Client: The target is a DUF3127 domain-containing protein from Bacteroidota: MEISGKIIALLPEQSGQGKNGTWKKQEYILETTGQYPKKVCFSVWGDKIDQFNVKSGDAVEVSFDVESREYNQRWYTELRAWKVAKQGSAGNDGPPNFPPPSDDFMEKADDGDLPF

The starting antibody Fv, numbered sequentially along each chain, is: VH: QVQLQQSGPRLVRPSQTLSLTCAISGDSITSTYVEWSWIRQSPSRGLEWLGRTEYQGRWINDYAVSVKSRITVNPDTSRNQFTLQLNSVTPEDTALYYCARELIPISSDLDLEMYWGQGTLVTVSS VL: QSALTQPASVSGSPGQSITISCTGTSSDSRAMDYVSWYQQHPDKAPKVLLYEVSKRPSGVSSRFSGSKSGNTASLTISGLQAEDQADYHCSSAPNPNTWVFGGGTKLTVL

Co-folded model of the target and the binder:
């Protein structure tokens, strides 16, 4: 699944000890384009945090998997990125970039997981 | 290393508001899928969960039915802490109060991680 | 009365196995799918031993195991050691927004 927009926030990097050793995760808030912008939270894990090198203000297309898990009778949904493509990268010698078209394949996304 | 440091008064008069603070180091209160809770312990009732706050792009609060009319749990992002306010206390609110951090194991890569504050014994007495 | 019933005390000798029960009073059997167990030594905060009935976090001894049958969860401590002398608490999630504890069990190692 893919979503495009602008990175408006980086949440604090988290880390800890899991079943497979030390883990780390960073979450990002993406604002979609179009008449009715929505905020979407996605996560990046491990070495991909530095590899994707996502910064506030970046215009991106995020490729992600969606998975939900039940814990204490609540369902938690994660959007885990496996690819991030940046738009308007540095070193562009072409004409000025136009604003991204309003190409939102998902009309609405909530910022959080479904509460139970 | 995550640490939770509690502060607040140890004596509160009946009918007043009990107010406790839990300061967080080694983590952010806006970390997602982390529950920030208050739990108390007394000899007569044992452990008792009071309520929580959680950030998932917005703040989610839940409170135990027994205290729901009197309790507020407030996050403070600027100070990286969360507070307990319990209104209209009686001697039955005398307890050892803990704050706690629970990482929700939302994937197979995660274990439950749980950290507790040092505890604050609060006496409600005239 | 607590929504989770535990025996007030149990005892055992070093090297033996003991079991502590935690029985729910709710008709909602799903609450007992999310039982956690905590060990608490005197003057210390509780420490999680198990969650989701039988899952053991990293760093918890394999001597601690958990099971569930119907509306009763059990903590089993094998190879009992003197340091296992503590209070043991169970908890459950009777609905998505709440967390309840049992009354606690004092374990004495003889």
């Amino acid at each position: 699944m893919e979503i495009s927009g602008k990175i408006i926030a980086l949440l604090p990097e988290q880390s800890g000890q899991g079943k497979n050793g030390t883990w780390k995760k960073q979450e990002y808030i993406l604002e979609t384009t179009g008449q009715y912008p929505k905020k979407v939270c996605f996560s990046v894990w491990g070495d991909k945090i530095d590899q994707f090198n996502v910064k506030s203000g970046d215009a991106v297309e995020v490729s992600f998997d969606v998975e939900s898990r039940e814990y204490n009778q609540r369902w938690y949904t994660e959007l885990r990125a496996w690819k991030v493509a940046k738009q308007g990268s540095a070193g562009n010698d072409g004409p000025p970039n136009f604003p991204p078209p309003s190409d939102d394949f998902m009309e609405k996304a909530d910022d959080g997981d479904l509460p139970f | 290393q995550v640490q939770l440091q509690q502060s607040g008064p140890r004596l509160v008069r009946p009918s007043q508001t009990l107010s406790l603070t839990c300061a967080i180091s080694g983590d952010s209160i806006t970390s997602t899928y982390v529950e920030w809770s208050w739990i108390r312990q007394s000899p007569s009732r044992g452990l008792e969960w009071l309520g929580r706050t959680e950030y998932q792009g917005r703040w989610i609060n839940d409170y135990a039915v027994s205290v729901k009319s009197r309790i507020t749990v407030n996050p403070d992002t600027s100070r990286n802490q969360f507070t307990l306010q319990l209104n209209s206390v009686t001697p039955e609110d005398t307890a050892l109060y803990y704050c706690a951090r629970e990482l929700i194991p939302i994937s197979s890569d995660l274990d439950l991680e749980m950290y507790w504050g040092q505890g604050t014994l609060v006496t409600v007495s005239s | 009365q607590s929504a989770l019933t535990q025996p007030a005390s149990v005892s055992g000798s070093p090297g033996q196995s003991i079991t502590i029960s935690c029985t729910g009073t709710s008709s909602d059997s799903r609450a007992m799918d999310y039982v956690s167990w905590y060990q608490q030594h005197p003057d210390k905060a509780p420490k999680v031993l198990l969650y989701e009935v039988s899952k053991r976090p990293s760093g918890v001894s394999s001597r601690f195991s958990g099971s569930k049958s119907g509306n009763t969860a059990s903590l089993t401590i094998s190879g009992l050691q003197a340091e296992d002398q503590a209070d043991y608490h169970c908890s459950s999630a009777p609905n998505p927004n709440t967390w309840v504890f049992g009354g606690g069990t004092k374990l004495t190692v003889l």

Consultant: All structures and outcomes here are computed, with effects judged from interface scores rather than experiments.

Client: What do VH Y33N and VL R30K do?

Consultant: They are predicted to strengthen binding, so this candidate becomes the parent for subsequent mutations. VH Y33 lies against target Y76 and hydrogen-bonds to the T77 backbone, whereas the smaller asparagine only grazes the target. VL K30 keeps the salt bridge to target E70 and adds contact with Q73. That may offset the loss, but neither mutation can be credited separately.

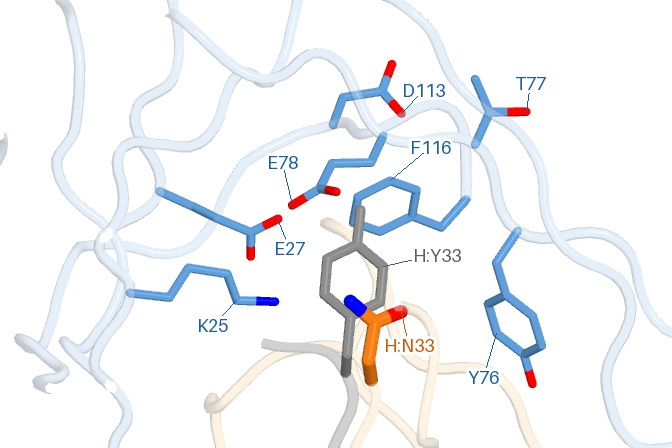
VH Y33N near target K25, E27, Y76 and T77, with the old side chain gray, the new one orange and target residues blue. Only one of the repeated predictions is pictured each time, with dashes for its possible hydrogen bonds; the text goes by what most predictions agree on, which may be fewer bonds.

Client: How about VH Q56T with VH I106F?

Consultant: The pair is predicted to be tolerated, without gain, and the parent stays. VH position 56 remains peripheral. Phenylalanine keeps isoleucine's contact with target Y76 and also reaches K25 and W45. Losses elsewhere, including the salt bridge from VH E35 to target R74, may cancel that benefit.

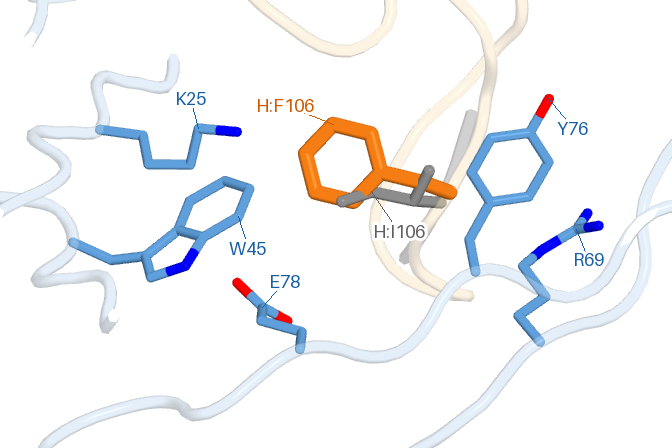
VH I106F with target K25, W45 and Y76.

Client: And VH V34Q with VH E35R?

Consultant: This candidate is level with the parent by the score and is set aside. VH position 34 hardly reaches target Q14 either way. Arginine replaces the salt bridge to target R74 with a like-charge pairing, but meets Y71 and hydrogen-bonds to Y76, which may compensate.

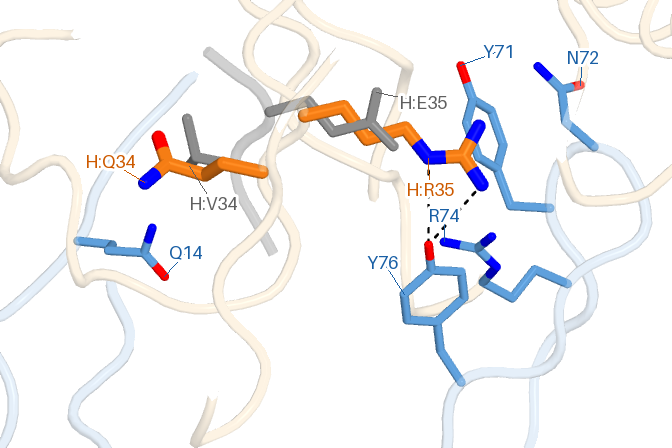
VH V34Q and E35R with target Q14, Y71, R74 and Y76.

Client: What happens with VH P105M and VH D109F?

Consultant: They are predicted to destabilize the complex and are dropped. Methionine still touches target Y71 but lacks proline's backbone hydrogen bond to R69. Phenylalanine gains contact with target W45 and a backbone bond to K19, at the cost of aspartate's salt bridge to R80. Salt bridges to target R69 and R74 also disappear, so the lost polar pairings probably outweigh the gains.

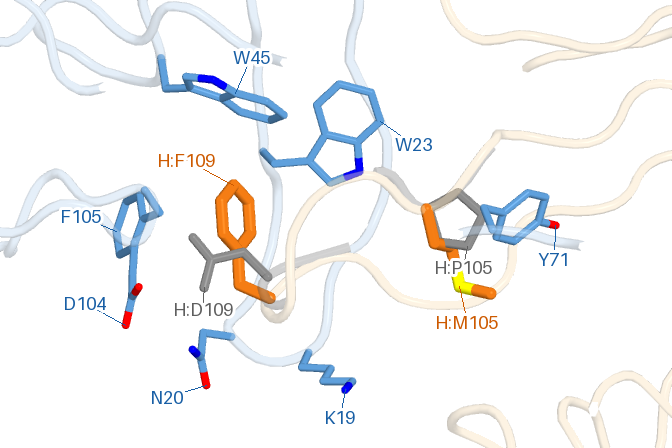
VH P105M and D109F with target K19, W45 and Y71.

Client: What about VH S28Q and VL Y34N?

Consultant: The score is essentially unchanged, so the parent stands. Either residue at VH position 28 rests against target P12. VL Y34 hydrogen-bonds to target E70 and covers E70 through Q73, while asparagine retains only N72. The contacts do not explain why this costs so little.

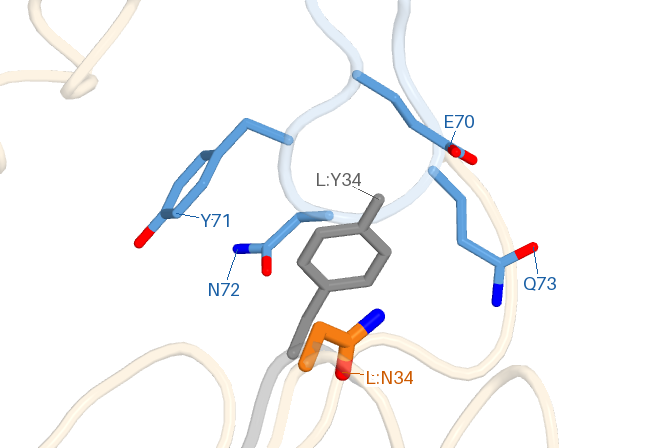
VL Y34N with target E70, Y71, N72 and Q73.

Client: And VH G57R with VL Y34A?

Consultant: That candidate is inferior by the score and is not kept. VH position 57 has no stable target contact before or after. Alanine, like asparagine, retains only target N72, so losing the tyrosine's contacts cannot by itself explain the decline. Alanine's smaller size or an indirect effect of the arginine might contribute.

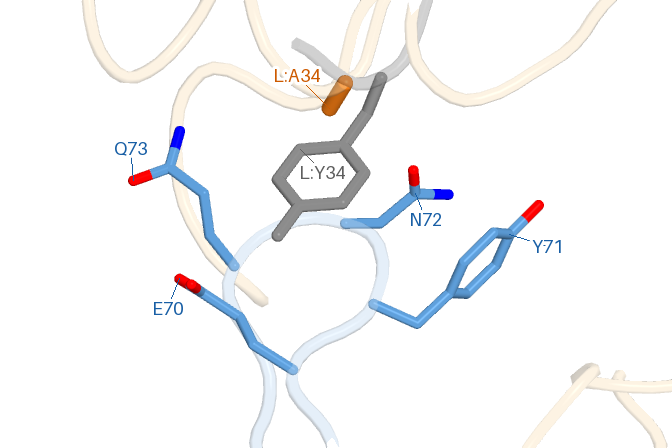
VL Y34A beside target E70, Y71, N72 and Q73.

Client: How do VH Y55W and VH L103V fare?

Consultant: They are predicted to weaken binding, and the parent remains. Neither aromatic residue at VH position 55 engages the target consistently. VH L103 sits against target W23, which the shorter valine scarcely reaches, suggesting that this tryptophan needs a hydrophobic partner of sufficient length.

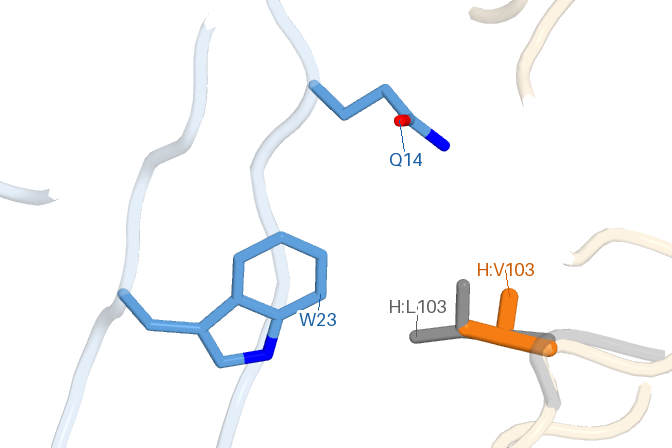
VH L103V with target Q14 and W23.

Client: What of VH I104V with VL W99I?

Consultant: This candidate is superior by the score and becomes the parent. Valine preserves isoleucine's contacts with target Y71 and Y76. VL I99 brushes target N72, where tryptophan had no lasting contact, and VH D111 now meets target K19. These small changes do not clearly explain the gain.

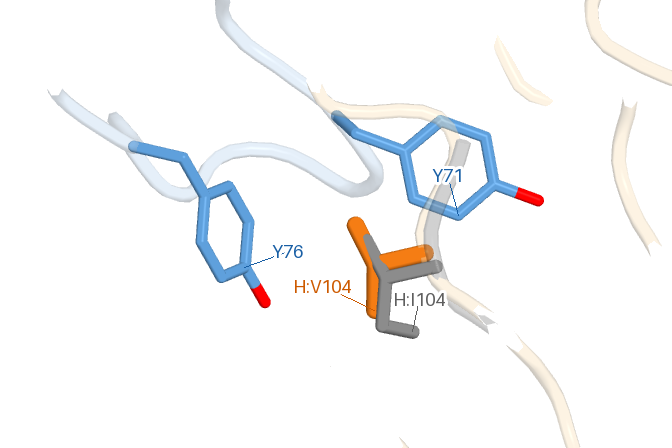
VH I104V with target Y71 and Y76.

Client: And VH R52Q with VL P96Y?

Consultant: Together they are predicted to be damaging and are discarded. Glutamine removes a positive charge near target R74, which should ease repulsion. However, tyrosine, though touching R74, gives up proline's backbone hydrogen bond to it and the contact with target Q73. VH T32 also loses its backbone bond to target Q14. These losses may dominate.

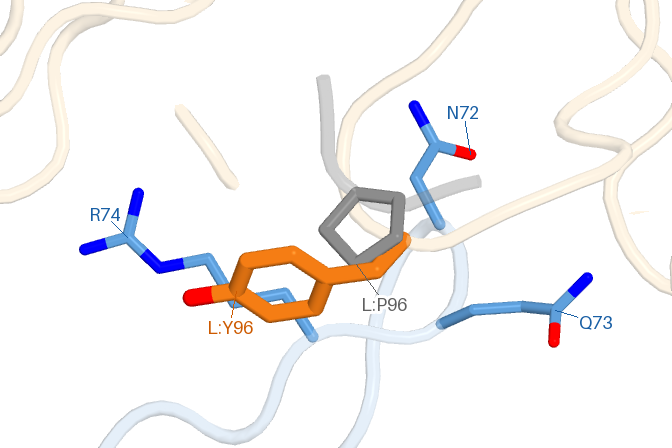
VL P96Y with target N72, Q73 and R74.

Client: What do VH T32S and VH L110I do?

Consultant: They are predicted to stabilize the complex, giving a new parent. Serine retains threonine's hydroxyl group and its hydrogen bond to target E27, as well as the backbone bond to Q14. Isoleucine, like leucine, nestles against target W23 and W45. Nearby, VH D109 gains contact with target W45 and VH D111 forms a backbone bond with target Q17, although VH E113 loses its bond to target W23. The benefit may come from a better-seated CDR-H3 loop.

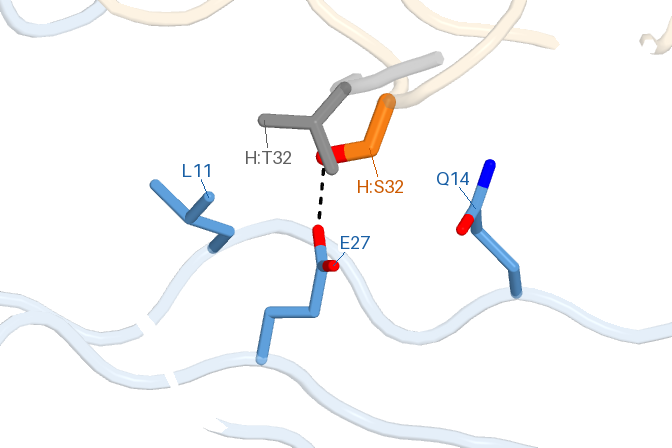
VH T32S with target L11, Q14 and E27.

Client: How about VH R58G and VH I110G?

Consultant: Predicted binding weakens, so the parent is retained. VH position 58 makes no persistent target contact in either form. Glycine at VH position 110 largely abandons target W23 and W45, and VH D111 loses its bond to target Q17. Lost hydrophobic contact and a more flexible loop are plausible causes.

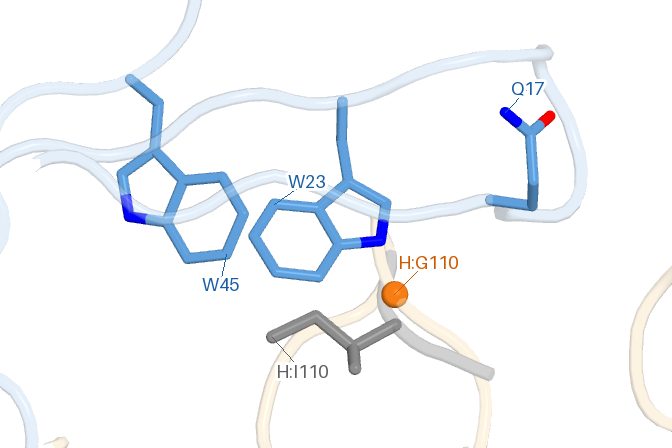
VH I110G with target Q17, W23 and W45.

Client: And VH E113Q with VL S29A?

Consultant: They are predicted to be tolerated but bring no advantage and are not adopted. Both glutamate and glutamine merely skim the target around G16, and VL position 29 has no regular partner, so little changes at the interface.

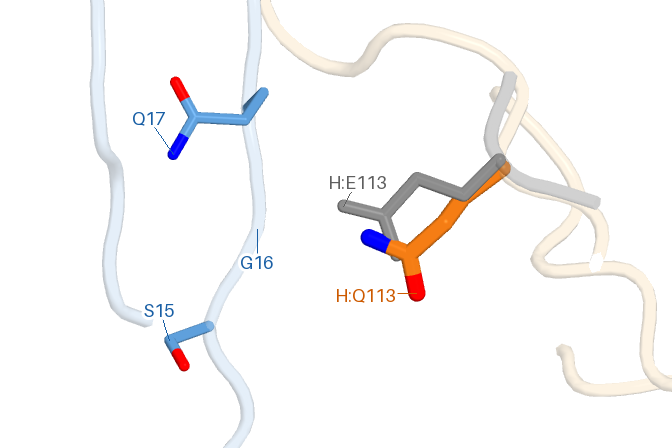
VH E113Q with target S15, G16 and Q17.

Client: What if VH E113Q comes with VH E35I?

Consultant: The candidate roughly ties by the score, leaving the parent in place. VH position 113 stays marginal. Isoleucine cannot form glutamate's salt bridge to target R74 and only grazes Y76, and the bridge to target R80 also goes. However, VH D62 now pairs with target R74 and VH E54 bonds to target Y76, perhaps making up the difference.

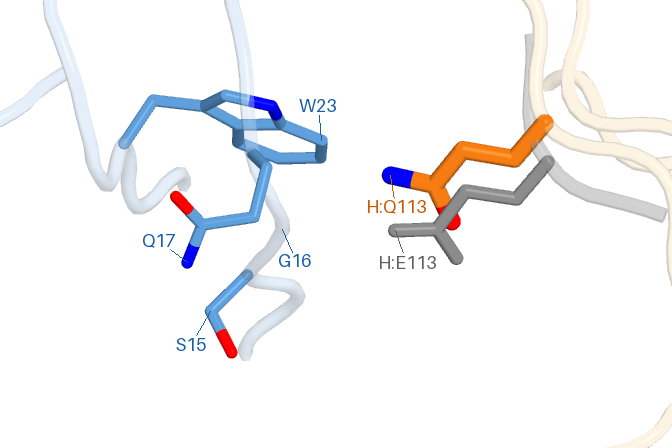
VH E113Q with target S15, G16, Q17 and W23.

Client: What about VH P105D and VL K55W?

Consultant: They are predicted to be strongly damaging and are rejected. Aspartate gains a salt bridge to target R69 but loses proline's backbone bond to it and the contact with Y71. Tryptophan removes a like charge near R69 and touches target K19. Since both charge changes look favorable, proline's shaping of the loop may matter more, though the bulky tryptophan could share responsibility.

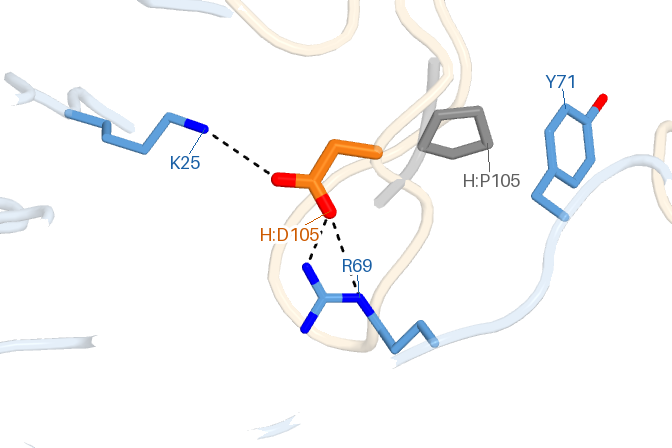
VH P105D with target K25, R69 and Y71.

Client: Which design is best overall?

Consultant: It carries VH T32S, Y33N, I104V and L110I, with VL R30K and W99I: VH: QVQLQQSGPRLVRPSQTLSLTCAISGDSITSSNVEWSWIRQSPSRGLEWLGRTEYQGRWINDYAVSVKSRITVNPDTSRNQFTLQLNSVTPEDTALYYCARELVPISSDIDLEMYWGQGTLVTVSS VL: QSALTQPASVSGSPGQSITISCTGTSSDSKAMDYVSWYQQHPDKAPKVLLYEVSKRPSGVSSRFSGSKSGNTASLTISGLQAEDQADYHCSSAPNPNTIVFGGGTKLTVL

It is far superior to the start by the score, and its predicted interface is moderately confident.

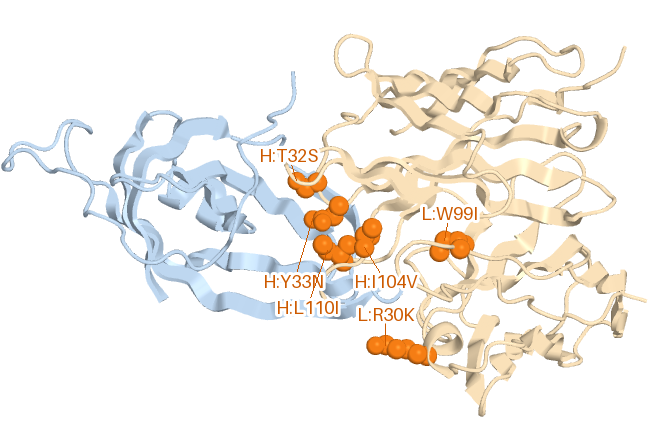
The final complex, with the target pale blue, the binder pale orange and side chains that differ from the start as orange spheres.

Client: What does this target want from a binder?

Consultant: The predictions favor a hydrophobic CDR-H3 against the target's aromatic residues: VH L103 at W23, VH I110 at W23 and W45, VH V104 at Y71 and Y76, and VH P105 at Y71. Around these, they favor acidic partners for target arginines, with VH D109 at R80, VL E52 at R69 and VH E54 at R74. A small hydroxyl side chain at VH position 32 suits target E27, and lysine at VL position 30 suits target E70. VH positions 35 and 113 appear permissive.

Because mutations come in pairs, individual lessons remain inferences. Still, the predictions argue against shortening VH L103 or I110, replacing VH P105 or VL P96, or trading the charge of VH D109 for aromatic bulk.